Substitutions in a minibinder against an HTH hxlR-type domain-containing protein

The target was an HTH hxlR-type domain-containing protein from Methanobacteriaceae.

Target sequence: MVEKFIIKQCPIELTMKLINKKWVIQLIRDMFFGASRFNEFKENKPNLSNKVLSNCLKEMEHNNLIKKIVDEEDSTNIEYKLTEKGLALNKILYELAMFSLNMDVDNEYYSKEDKIQIEKIFRNQLMK

Starting binder sequence: GIEERRADLERREKAFSKPVNPKAIKLYIQKLILQEKAFKLKREGAGDAAKRKVARALKAVNKKMNVLDNKQDKFYGPLRAEMEAIDAEEQ

All structures and binding effects were computed rather than measured, and each should be read as a prediction.

1. In the computational screen, I29→L in the binder's first helix was predicted to weaken binding. I29 had packed against target D114, Q117 and I118, whereas the leucine variant could not be placed on the target with confidence. Because the two side chains are equal in size, the branching of isoleucine probably mattered to the fit. The starting design remained the baseline.

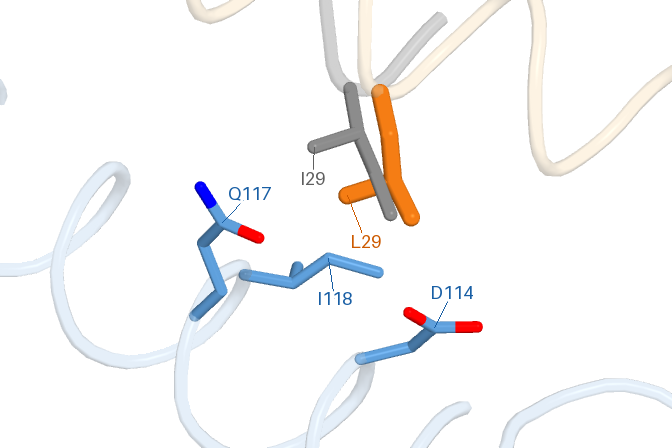
I29→L beside target D114, Q117 and I118, with the old side chain in gray, the new one in orange and target residues in blue. Throughout, dashed lines are the polar contacts of just the one model drawn; the text follows the consensus of the predictions, so the two can differ.

2. Owing to I25→M, also in the first helix, the modelled complex weakened. I25 had rested against target Y109, Y110 and D114, and with methionine no reliable binding arrangement emerged. The longer side chain may have been hard to accommodate beside the tyrosines. The substitution was dropped.

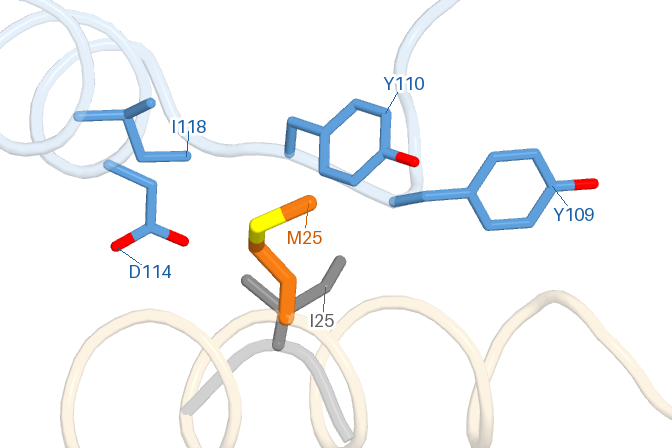
I25→M with target Y109, Y110, D114 and I118.

3. The substitution E13→R, early in the first helix, kept predicted affinity about the same. Neither side chain made a lasting contact with the target, which probably explains why a charge reversal was tolerated. The baseline kept E13.

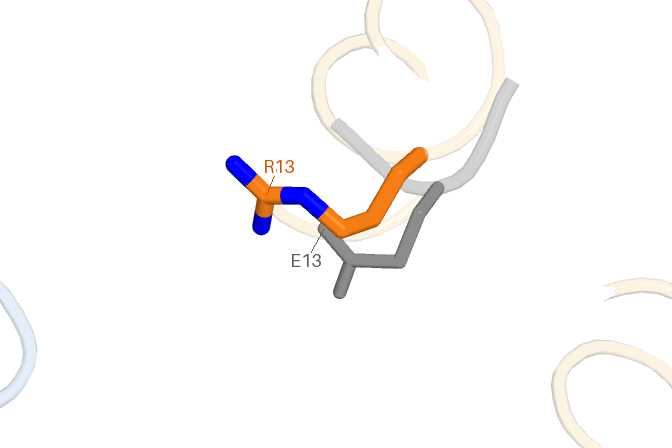
E13→R, with no target residue near enough to be drawn.

4. With F39→L in the first helix, the modelled complex seemed more tightly bound. F39 had only grazed target Q125, while leucine settled against target F33 and G34. The smaller, nonaromatic side chain apparently fitted a nonpolar surface that the ring had not engaged. This variant became the baseline.

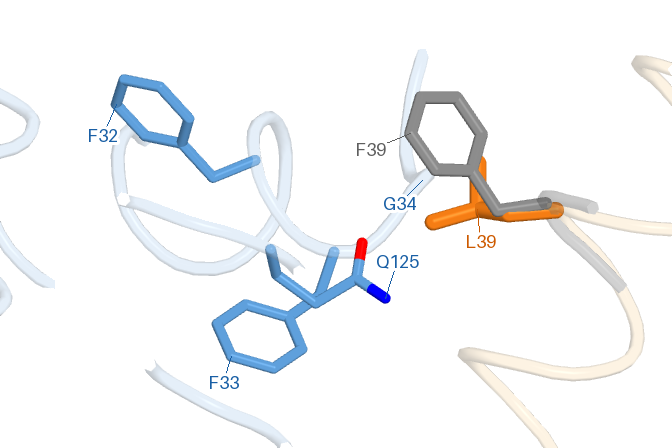
F39→L with target F32, F33, G34 and Q125.

5. This round concerned D69→I in the second helix, which was predicted to help binding. The aspartate had no stable partner on the target, but isoleucine packed against the target loop at N44 and P46. A hydrocarbon side chain plausibly suited the proline ring better than a carboxylate, which is costly to remove from water. I69 was carried forward alongside L39.

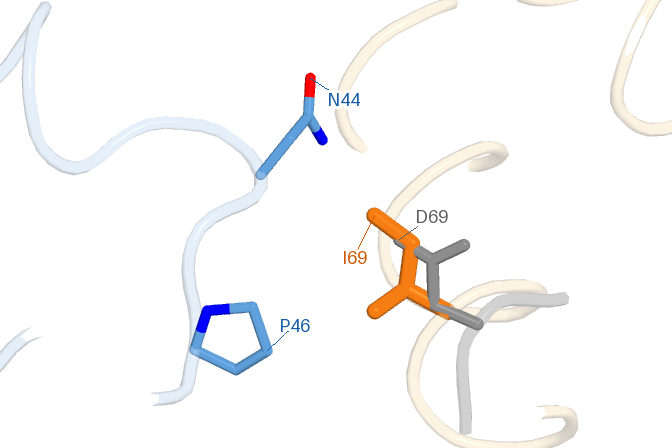
D69→I with target N44 and P46.

6. Against the baseline, the first-helix variant K26→R roughly tied on predicted affinity. K26 had formed a salt bridge with target D114, whereas arginine held no persistent contact. That particular bridge therefore seemed dispensable, at least while the position stayed positively charged. K26 was retained.

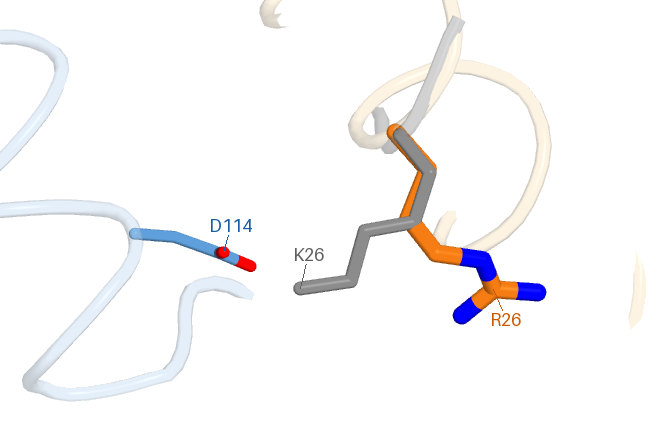
K26→R with target D114.

7. In the screen, N66→L in the second helix was predicted to leave binding essentially unchanged. Hydrogen bonds to target E43 and N44 gave way to packing against target P46. Nearby, binder N62 gained packing against target N44 as binder M65 lost it. The gains and losses may have cancelled, and the baseline kept N66.

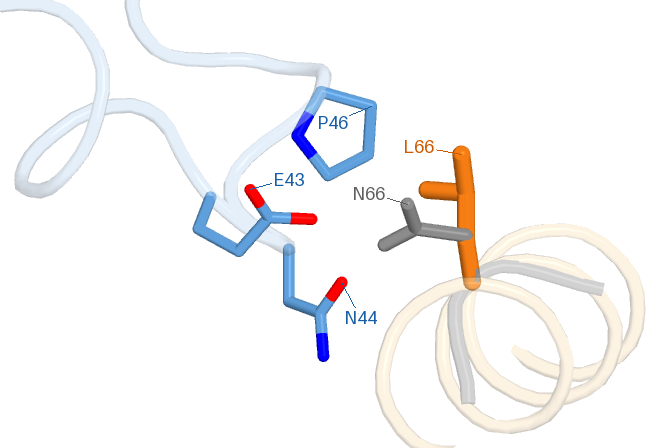
N66→L with target E43, N44 and P46.

8. Owing to K26→I, the complex was predicted to weaken greatly. The substitution removed the lysine that paired with target D114, and the variant had no dependable position on the target. Since arginine had given up the same bridge without penalty, its loss alone was an unlikely cause. The site may need a positive, or at least polar and flexible, side chain near the aspartate. The variant was discarded.

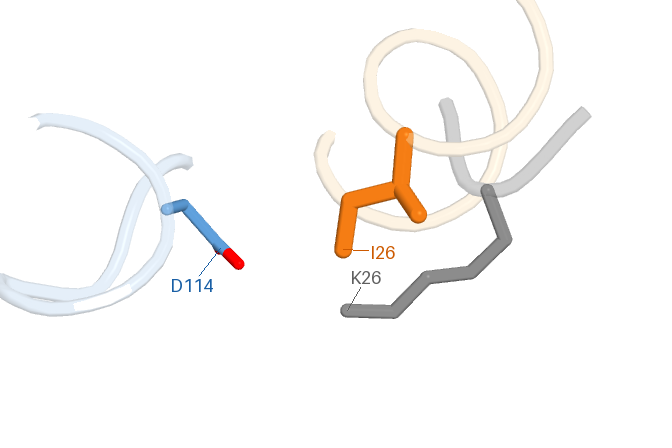
K26→I with target D114.

9. The substitution D73→T in the second helix left expected affinity about where it was. D73 had brushed target P46 and N47, and threonine made no consistent contact. The position appeared to lie at the rim of the interface, with little to lose. The baseline stood.

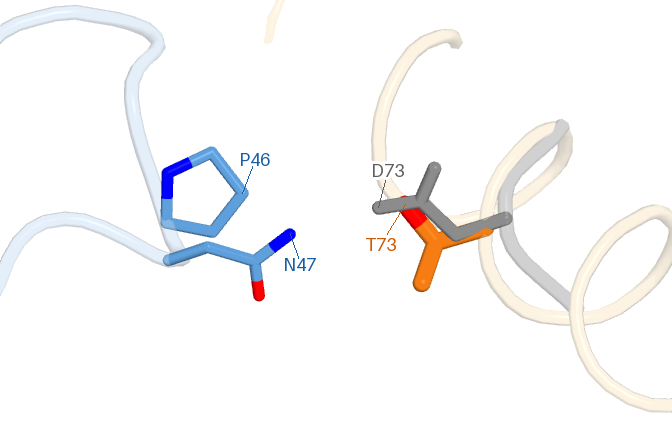
D73→T with target P46 and N47.

10. With M65→N in the second helix, the modelled complex seemed about as tightly bound. Methionine had lain against target N44, which the shorter asparagine scarcely reached. Binder N62 gained packing against that same residue, possibly making up the difference. M65 was kept.

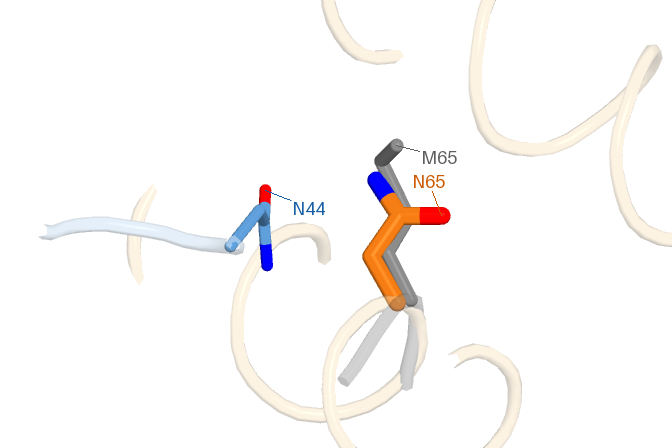
M65→N with target N44.

11. Next came N21→V in the first helix, which made no clear difference to predicted binding. Valine packed against target Y109, as asparagine had. Binder S17 and P22 also came to rest against that tyrosine, with S17 forming a hydrogen bond to it. Why these additions brought no benefit was not evident from the contacts. The substitution was not adopted.

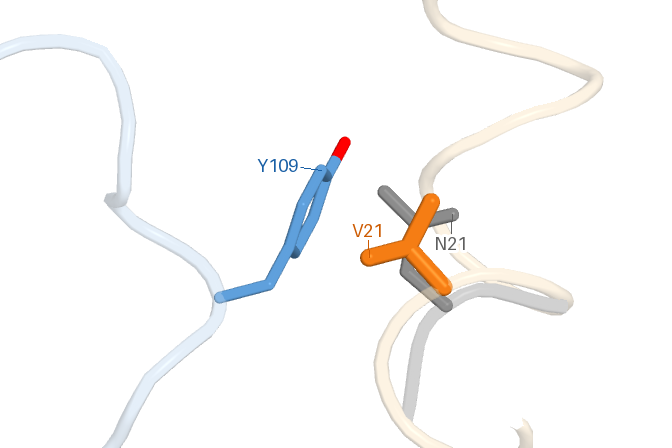
N21→V with target Y109.

12. Against the baseline, the first-helix variant E36→K lost heavily on predicted affinity. E36 had formed a hydrogen bond with target N124, and the lysine variant yielded no trustworthy bound structure. Lysine cannot accept a hydrogen bond as glutamate does, and it also reverses the charge, so either change could have been responsible. E36 stayed.

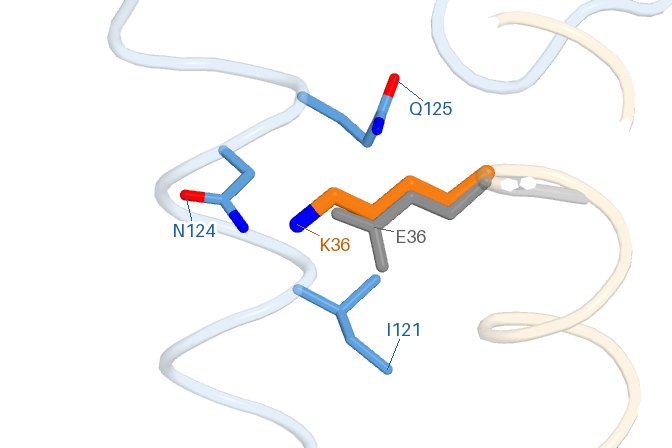
E36→K with target I121, N124 and Q125, the variant superimposed on the earlier design's pose.

13. In the screen, I25→G was predicted to strengthen binding greatly. Isoleucine had packed against target Y109, Y110 and D114, while glycine made only glancing contact with the tyrosines. Its neighbours on the binder gained instead: N21 formed a hydrogen bond to the backbone of target N107, A24 met target Y109, and I29 reached target Y110. Although glycine usually destabilizes a helix, removing the side chain probably let this one sit closer to the target loop, a reading consistent with the poorer result for methionine. G25 joined L39 and I69 in the baseline.

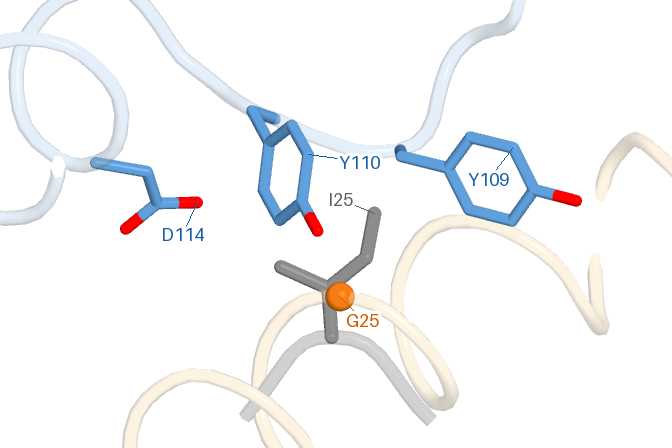
I25→G with target Y109, Y110 and D114.

14. Owing to N21→Y, the modelled complex weakened. Tyrosine preserved the packing against target E108 and Y109 but lost the hydrogen bond to the backbone of target N107. A new hydrogen bond from binder S17 to target E108 apparently did not compensate. Valine may have been tolerated in round 11 because that baseline had no bond to N107 to lose. N21 was retained.

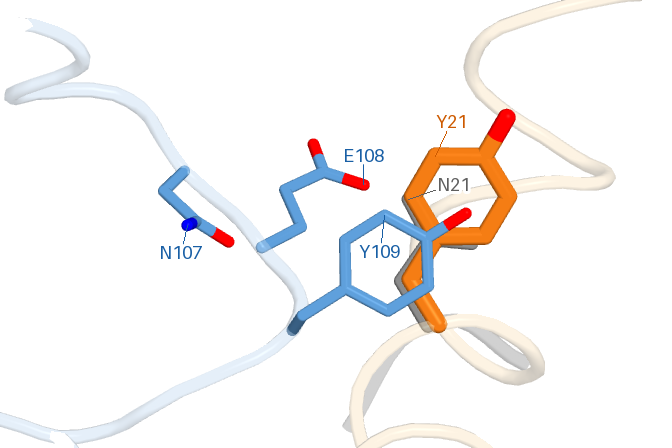
N21→Y with target N107, E108 and Y109.

15. The substitution L32→F in the first helix lowered predicted affinity sharply. Leucine had nestled among target F33, I118, I121 and F122, and phenylalanine kept all of these but I118. Binder I33 gained contact with target Q117, while binder N21 lost its hydrogen bond to the target N107 backbone. Such a distant loss suggested that the ring was too bulky for this hydrophobic patch and shifted the helix. The baseline kept L32.

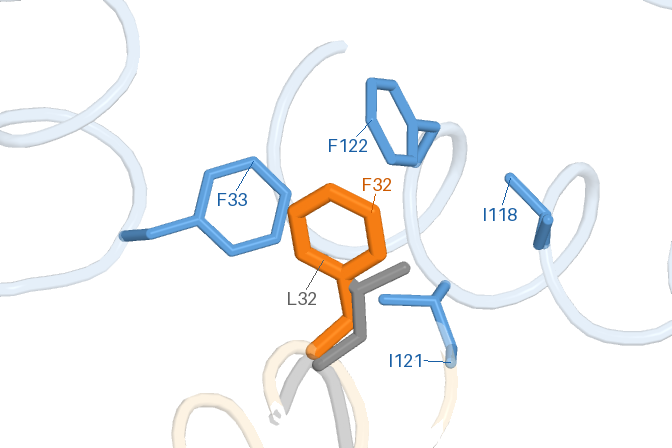
L32→F with target F33, I118, I121 and F122.

16. With L39→W, the modelled complex seemed more loosely bound. Leucine's packing against target F33 and G34 disappeared, and tryptophan only skimmed target Q125 and K128. Phenylalanine had behaved similarly here, suggesting that aromatic rings did not fit the surface used by leucine. L39 remained.

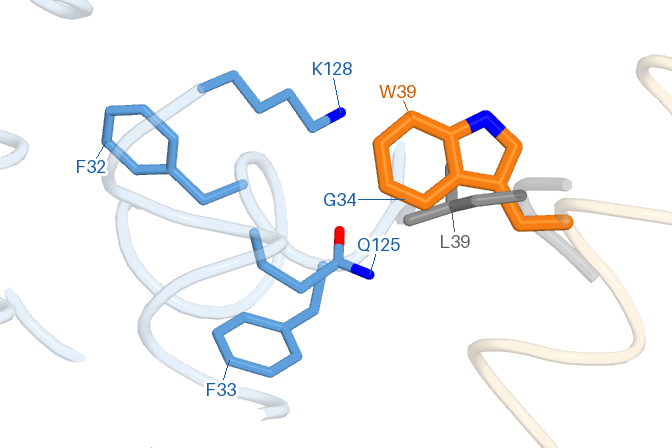
L39→W with target F32, F33, G34, Q125 and K128.

17. This round examined A85→E, near the end of the second helix, which did not appreciably change predicted binding. Neither residue engaged the target in a sustained way, so the added charge presumably faced solvent. The substitution was not kept.

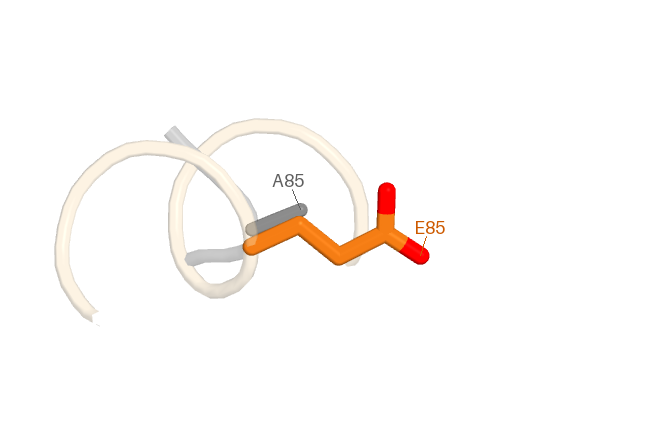
A85→E, with no target residue close enough to be shown.

18. Against the baseline, the second-helix variant K53→A came out about level on predicted affinity. Lysine had no regular contact with the target and alanine gained none, so the long, charged side chain seemed to contribute little to the interface. The baseline was unchanged.

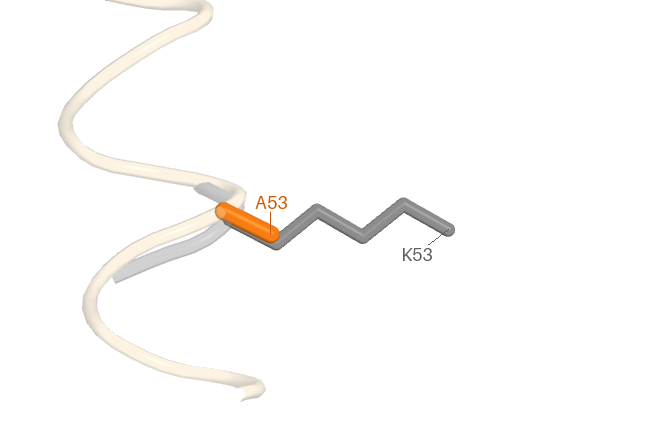
K53→A, with no target residue within drawing range.

The best design overall was the round 13 variant, which carried I25→G, F39→L and D69→I. It was predicted to bind far better than the starting design, and its interface was modelled with confidence.

Final binder sequence: GIEERRADLERREKAFSKPVNPKAGKLYIQKLILQEKALKLKREGAGDAAKRKVARALKAVNKKMNVLINKQDKFYGPLRAEMEAIDAEEQ

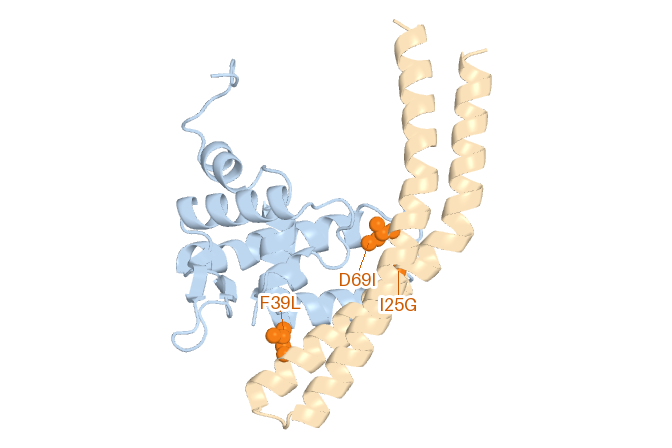
The whole final complex, with the target in pale blue, the binder in pale orange and the side chains that differ from the start as orange spheres.

The predictions favored a first helix with closely fitted aliphatic side chains: isoleucine at 29 against target Y110, D114, Q117 and I118, leucine at 32 among target F33, I118, I121 and F122, and leucine at 39 against target F33 and G34. Beside the target loop from N107 to Y110, they favored glycine at binder position 25, which apparently made room for binder A24 to pack and for binder N21 to hydrogen-bond to the target backbone. They also favored glutamate at binder position 36, facing target N124, and lysine or arginine at 26, although the salt bridge to target D114 was not among the final contacts.

The second helix engaged the target loop from E43 to P46, where the predictions favored hydrophobic isoleucine over aspartate at binder position 69. Binder N62 and N66, together with K31 from the first helix, hydrogen-bonded to target N44, though positions 65 and 66 each tolerated a change in polarity. Binder K42 remained near the like charge of target K81, a pairing that no round tested.

The predictions argued against aromatic rings at binder positions 21, 32 and 39, bulk at 25, leucine at 29, isoleucine at 26 and charge reversal at 36. Substitutions at the rim or away from the interface, at 13, 53, 73 and 85, offered no predicted gain.